# Single replacements in a minibinder against a TusA family sulfurtransferase

The target was a bacterial sulfurtransferase TusA family protein.

Target sequence: MNTTETIELDIRGQVCPSTLLTTLREVTRLQEEILSGSKQVLIRTDNRHATVTVPQALENMGLEVHITKEGGSYRILVCAEAEEGVPSHE

Starting binder sequence: SPLSPEEELDRQLRDFIRDARRYRARMPRAVLELLRRNFYRELRRRGLEHLVRRGDEFIRILERMAQ

Co-folded model of the target and the binder:
């Protein structure tokens, strides 16, 4: 059974640079498991700036990031890049 | 009692370095540059300029580890 474990990271109440520091610490610790697809990280934040800086950093680490807004806060899902994410020229 | 913003940031920096050393973390240069820009910009925007020196020390440590 191919089951990806979701690791929740709740950083509501944090502001930059703490949001970025906390995120990078956890993602770096879990990087191999995220890249293998065995884990993904779900970040919860109420800081709008984090929805800009966190994806920027994590995409530079080769990870895929998806953002949704729920009830006045944001969810940032971090997972392995799919090979189908190759740029134009497919 | 709750930690002051300075104490909380200092704790987060120490924890990050400890984990990075433990796992022999490698941080791409683009991420280090992003950290540097965001660290200074956000501290200044929040009026926490007195914490900029701590950020400088943190980034220098990370740069040595990225080598």
């Amino acid at each position: 059974m191919n089951t990806t474990e979701t690791i929740e990271l709740d950083i509501r109440g944090q502001v930059c640079p703490s949001t970025l520091l906390t995120t990078l610490r956890e993602v770096t610790r879990l990087q191999e498991e995220i890249l293998s697809g065995s884990k993904q990280v779900l970040i919860r934040t109420d800081n709008r700036h984090a929805t800009v800086t966190v994806p920027q950093a994590l995409e530079n680490m080769g990870l895929e990031v998806h953002i949704t807004k729920e009830g006045g806060s944001y969810r940032i899902l971090v997972c392995a890049e799919a090979e189908e994410g190759v740029p134009s020229h497919e | 009692s709750p930690l002051s913003p300075e104490e909380e940031l200092d704790r987060q920096l120490r924890d990050f370095i400890r984990d990075a050393r433990r796992y022999r973390a490698r941080m791409p240069r683009a991420v280090l540059e992003l950290l540097r820009r965001n660290f200074y910009r956000e501290l200044r925007r929040r009026g926490l300029e007195h914490l900029v020196r701590r950020g400088d020390e943190f980034i220098r440590i990370l740069e040595r580890m990225a080598q």

All structures and effects on binding described here were computational predictions, with nothing measured experimentally.

## Leu35→Lys

The first candidate put lysine in place of Leu35, which sat on the binder's second helix against the target's Leu20 and Leu24. Computed binding went down sharply, and the starting sequence remained the working design. The model could no longer place the binder with confidence, probably because burying a charge among leucines costs hydration and offers no partner in return.

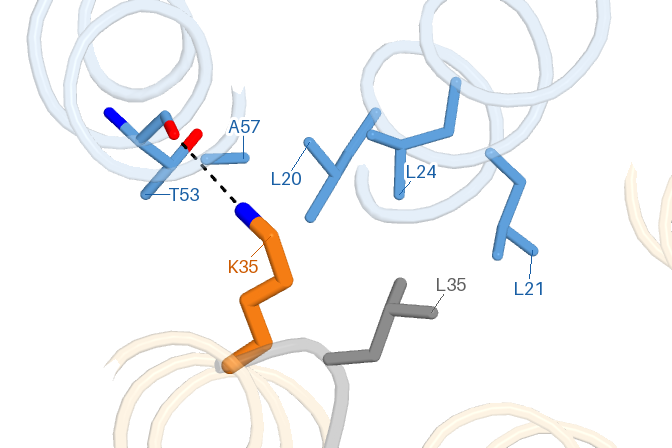
Leu35→Lys, with the old side chain in gray, the new one in orange, and target Leu20, Leu21, Leu24, Thr53 and Ala57 in blue. The close-ups each come from a single predicted structure, whose polar contacts are dashed; the discussion ignores those that don't recur across predictions.

## Tyr23→Leu

Tyr23, on the binder's first helix, lay against target Arg29 and was changed to leucine. The replacement was predicted to be strongly deleterious and was dropped. No reliable complex emerged, which suggested that this interface depended on the reach or flat face of the tyrosine ring.

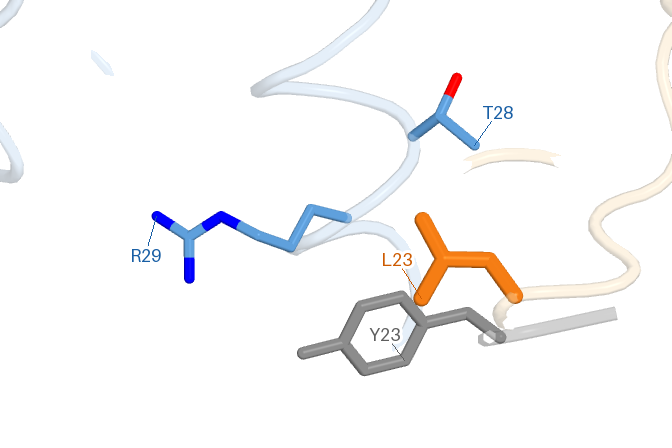
Tyr23→Leu beside target Thr28 and Arg29.

## Ala30→Leu

On the second helix, Ala30 touched target Asn60. With leucine there, the candidate was less likely to bind, by the model, so alanine stayed. The binding geometry became uncertain, leaving no contacts to interpret, though a bulky nonpolar group may have fitted poorly against the asparagine's amide.

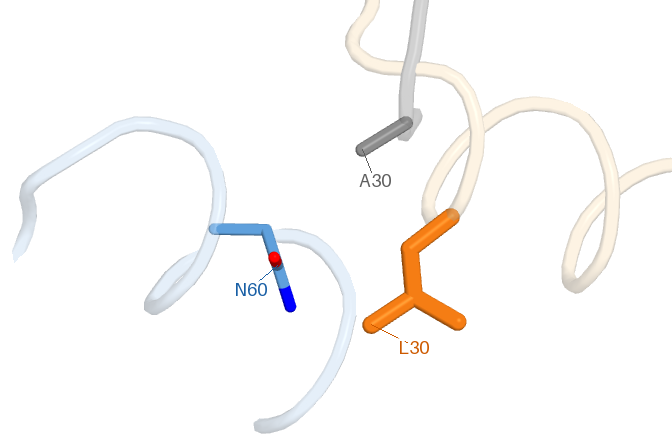
Ala30→Leu beside target Asn60.

## Leu34→Glu

Glutamate replaced Leu34, a second-helix residue that rested on target Gln56 and Ala57. The change was predicted to be neutral and was not kept.

Glu34 hydrogen-bonded to target His49, and the binder shifted. Its Asp15 formed a salt bridge with target Arg25, its Arg26 made a backbone hydrogen bond with target Asn60, and its Met27 met target Ala57. Meanwhile, binder Phe16 left target Arg25, and binder Val31 and Leu35 left target Leu24. The gains and losses apparently cancelled.

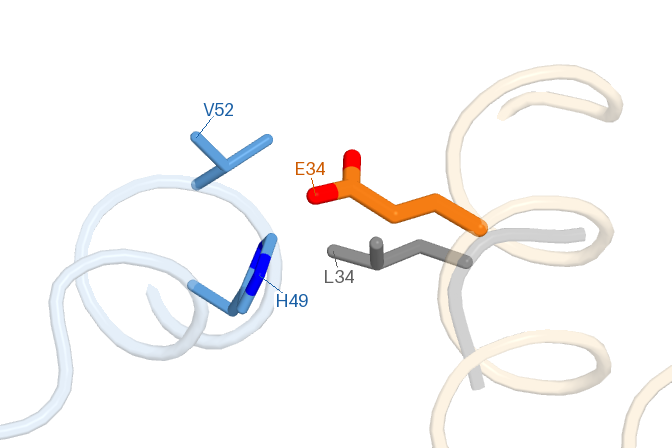
Leu34→Glu near target His49 and Val52, with the old binder laid onto the new pose.

## Asn38→Glu

Asn38, further along the second helix, touched target Thr53 and was changed to glutamate. Computed binding went up, and this candidate became the working design.

Glu38 lay against target Cys16, Leu20, His49 and Thr53 and hydrogen-bonded to the histidine. Binder Arg41 also gained a hydrogen bond to that histidine, while binder Ala25 and Pro28 met target Thr28 and Met61, respectively. The longer side chain probably let its methylenes cover nonpolar surface while its carboxylate reached the imidazole.

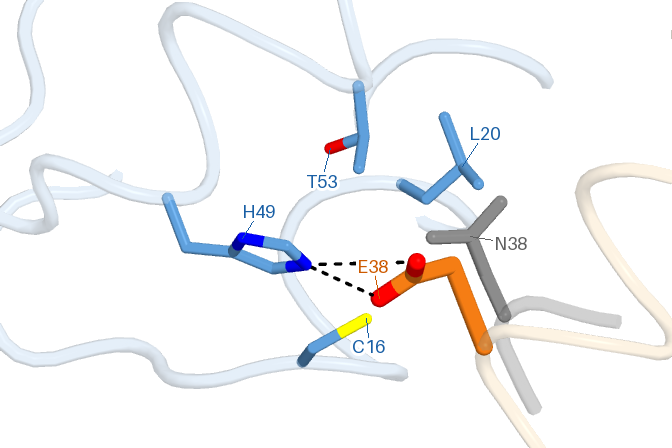
Asn38→Glu among target Cys16, Leu20, His49 and Thr53.

## Tyr23→Gln

With Glu38 in place, binder Tyr23 still leaned on target Arg29. Replacing it with glutamine was expected to hurt, and tyrosine was retained. Gln23 kept the arginine contact, but binder Ala25 came away from target Thr28. At this stage the ring may have been steadying that end of the interface in a way a flexible amide could not.

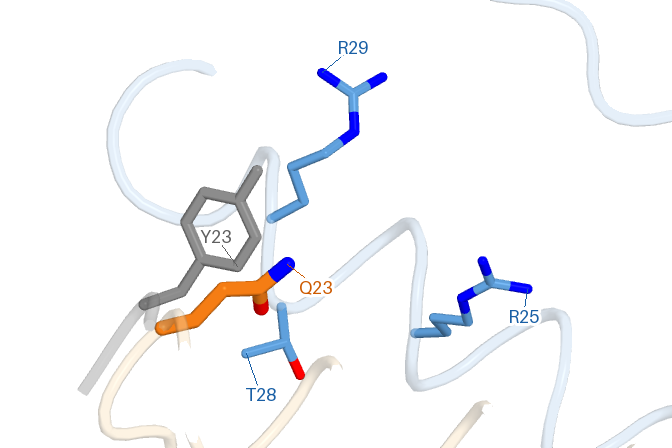
Tyr23→Gln with target Arg25, Thr28 and Arg29.

## Met27→Tyr

Met27, in the loop between the binder's first two helices, only grazed target Thr28 and Met61. The candidate with tyrosine there was far more likely to bind, by the model, and took over as the working design.

Tyr27 hydrogen-bonded to target Thr28 and settled against target Met61, although binder Ala25 and Pro28 lost their contacts with those residues. The likely gain was a large, rigid ring occupying a site that methionine had filled loosely.

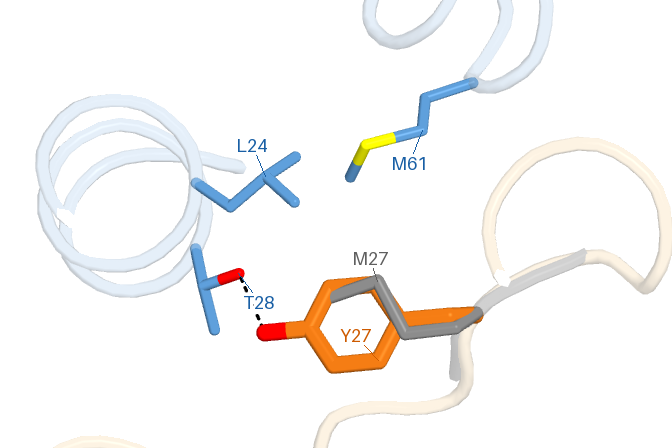
Met27→Tyr with target Leu24, Thr28 and Met61.

## Leu35→Ile

Binder Leu35, in contact with target Leu20 and Leu24, was exchanged for its isomer isoleucine. This was predicted to be deleterious, so leucine stayed. Ile35 reached target Leu24 but no longer Leu20. Taken with the lysine result, this suggested that the site needed shape as well as hydrophobicity, since isoleucine branches closer to the backbone.

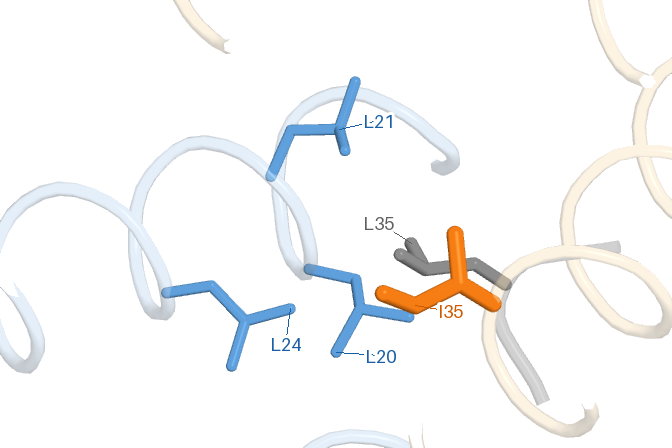
Leu35→Ile facing target Leu20, Leu21 and Leu24.

## Ala30→Glu

This candidate placed glutamate at binder Ala30, next to target Asn60. Computed binding was essentially unchanged, and the working design kept alanine. Glu30 touched the same asparagine and added nothing new. A polar group may have suited this spot better than leucine had, but leucine was tried before Glu38 and Tyr27 were present, so the comparison was imperfect.

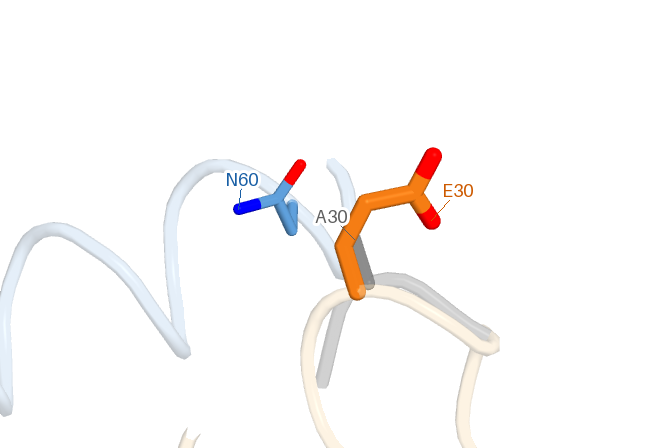
Ala30→Glu next to target Asn60.

## Pro28→Gly

Pro28, in the binder's loop, made only glancing contact with target Asn60 and Met61. Its replacement by glycine was expected to hurt badly and was discarded. Gly28 had no lasting contact with the target, and binder Phe16 lost its hold on target Arg25. Proline restricts the backbone whereas glycine frees it, so the proline probably held the loop and neighboring helices in position.

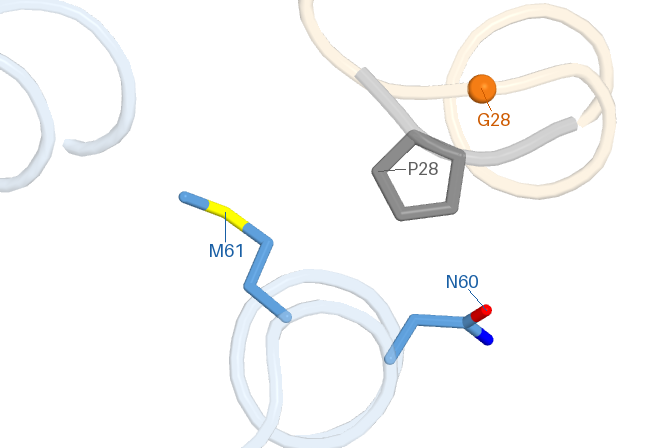
Pro28→Gly near target Asn60 and Met61.

## Tyr23→Arg

Binder Tyr23, which by now touched both Thr28 and Arg29 of the target, was changed to arginine. The candidate was about as likely to bind, by the model, and was not adopted. Arg23 preserved both contacts, presumably through its long aliphatic stem, with no evident penalty for sitting beside another positive charge.

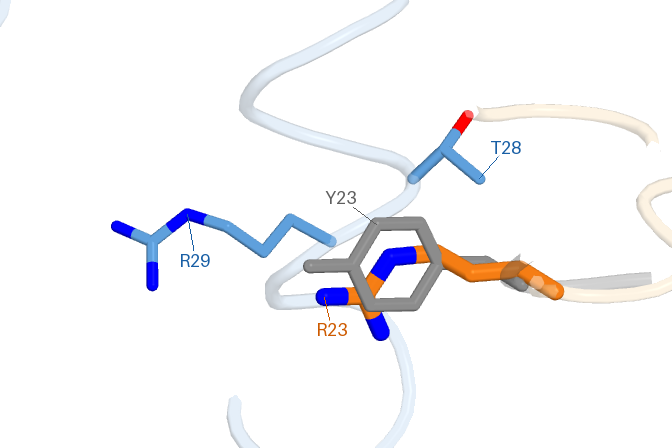
Tyr23→Arg alongside target Thr28 and Arg29.

## Tyr23→Asn

The much shorter asparagine was then tried in place of the same tyrosine, opposite target Thr28 and Arg29. It was predicted to be neutral, and tyrosine remained. Asn23 touched only the threonine. Because the similar glutamine had lowered computed binding earlier, one reading was that Tyr27 now secured this end of the binder and made position 23 less important.

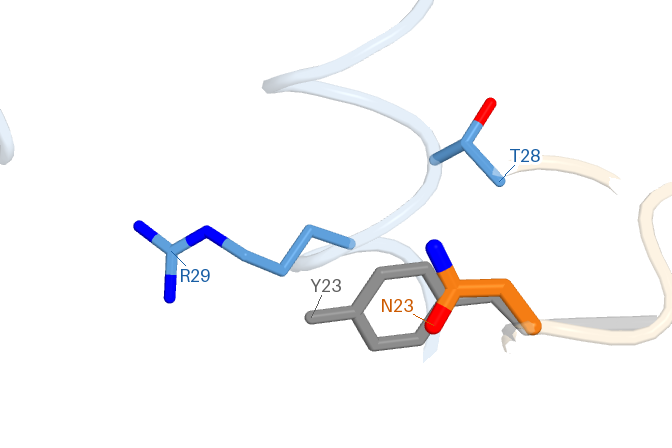
Tyr23→Asn opposite target Thr28 and Arg29.

## Gly55→Val

Valine replaced Gly55, which lay in the binder's third helix without any stable target contact. The replacement was predicted to be beneficial and entered the working design.

Val55 did not engage the target either, and binder Glu42 and Phe58 lost their contacts with target Cys16 and Leu21, respectively. The contacts therefore did not explain the gain. Removing a flexible glycine from a helix may have firmed up the binder's own fold.

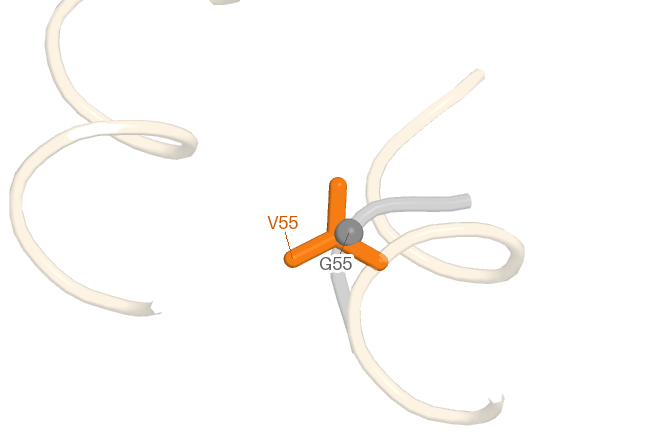
Gly55→Val, with no target residue close enough to be drawn.

## Arg18→Lys

Arg18, on the first helix, held its positive charge near that of target Arg25. With lysine substituted, computed binding stayed level, and the change was not carried forward. Lys18 had no persistent target contact, so the closeness of the two arginines had probably cost little.

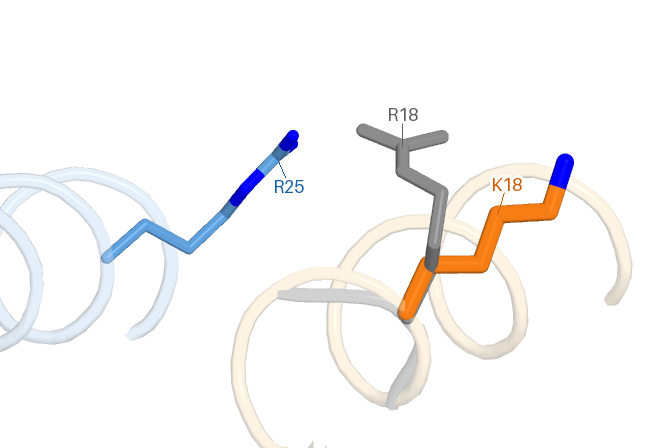
Arg18→Lys with target Arg25.

## Tyr23→Leu with Tyr27, Glu38 and Val55 present

Leucine again replaced binder Tyr23, which rested on target Thr28 and Arg29. This time it was predicted to be neutral, and the working design was left as it was. Leu23 kept both contacts, and binder Asp19 gained packing against target Arg25. The contrast with its steep predicted cost in the starting binder suggested that the intervening replacements had made the ring dispensable.

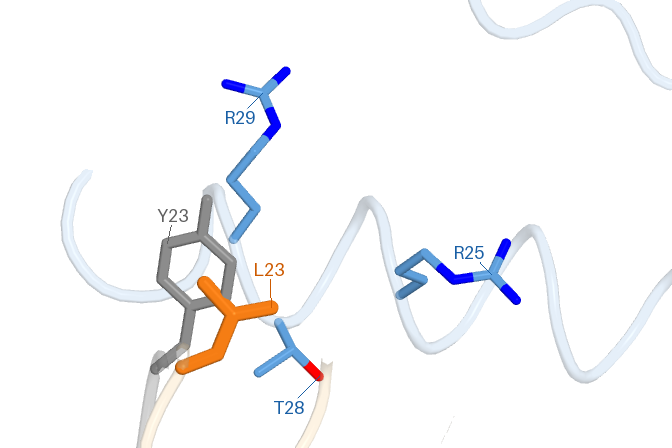
Tyr23→Leu with target Arg25, Arg29 and Thr28.

## Glu42→Met

Glu42, on the second helix, lay against target Pro17 and was changed to methionine. This was expected neither to help nor to hurt, and glutamate was kept. Met42 touched the same proline, implying that the contact relied on the side chain's carbon atoms more than on its charge.

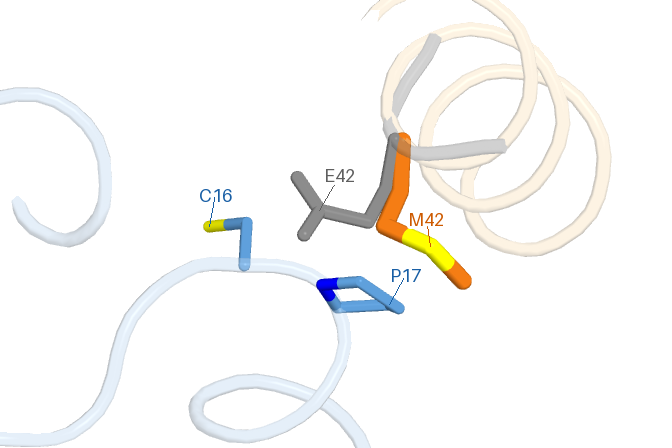
Glu42→Met near target Cys16 and Pro17.

## Arg37→Val

Valine was substituted for Arg37, a second-helix residue that just brushed target Gln56. Computed binding hardly moved, and arginine stayed. Val37 made no consistent contact with the target, as would fit a peripheral position that had contributed little.

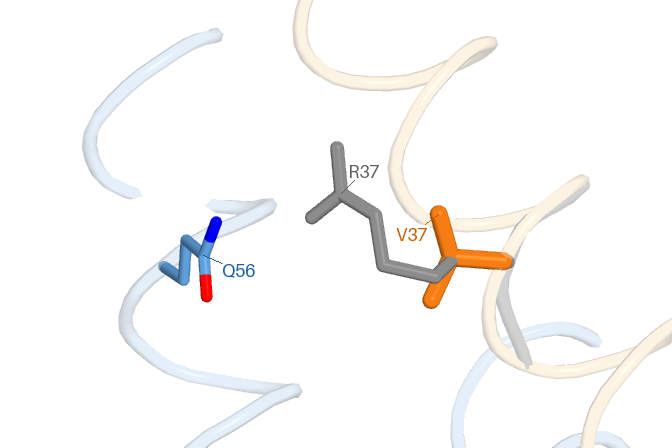
Arg37→Val with target Gln56.

## Tyr27→Phe

Phenylalanine removed the hydroxyl of binder Tyr27, a residue that touched target Leu24 and Met61 and hydrogen-bonded to target Thr28. The candidate was about equally likely to bind, by the model, and tyrosine was retained. Phe27 lay against all the same residues without the hydrogen bond. Aromatic packing thus seemed to account for most of the advantage over methionine.

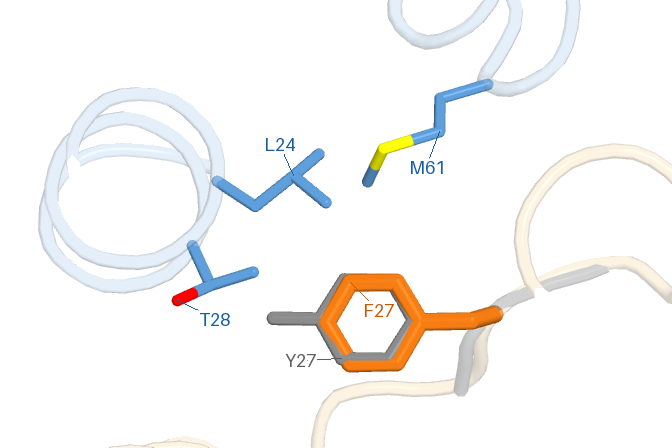
Tyr27→Phe among target Leu24, Thr28 and Met61.

## Met27→Tyr/Asn38→Glu/Gly55→Val and what the target favored

The best design overall carried Met27→Tyr/Asn38→Glu/Gly55→Val. It had a confidently modelled interface and was predicted to be far more likely to bind than the start.

Final binder sequence: SPLSPEEELDRQLRDFIRDARRYRARYPRAVLELLRREFYRELRRRGLEHLVRRVDEFIRILERMAQ

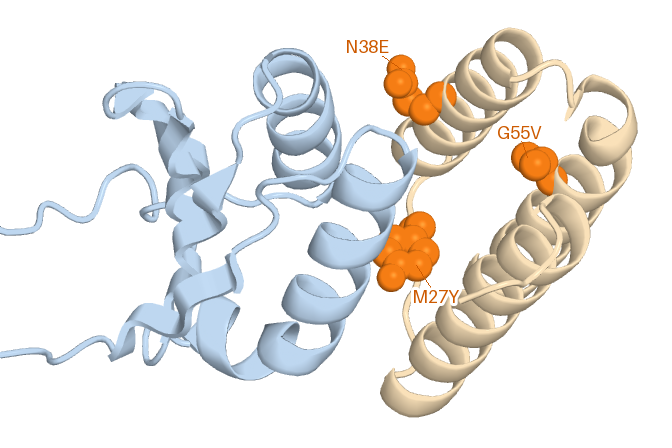
The whole final complex, with the target in pale blue, the binder in pale orange, and side chains that differ from the start as orange spheres.

The predictions favored a hydrophobic binder face, formed by Phe16, Val31, Leu34, Leu35 and Phe39, over the target's Pro17, Leu20, Leu21, Leu24 and Ala57. Binder position 35 did best with leucine, whereas position 34 accepted glutamate with a shift in pose. On either side, the model preferred an aromatic ring at binder position 27, against target Leu24, Thr28 and Met61, and a glutamate at position 38 that could reach target His49. Binder Gln12, Asp19 and Arg41 added polar links to target Ser18, Arg25 and His49, respectively, though none was tested by replacement.

Proline at binder position 28 and valine at 55 were both favored over glycine, probably for holding the binder's shape. Positions 18, 37 and 42 tolerated the replacements tried, and position 23 did so only in designs that already had Tyr27. The changes to avoid, by these predictions, were lysine or isoleucine at 35, glycine at 28 or 55 and, at least while the rest of the interface was less developed, leucine at 30 or loss of the tyrosine at 23.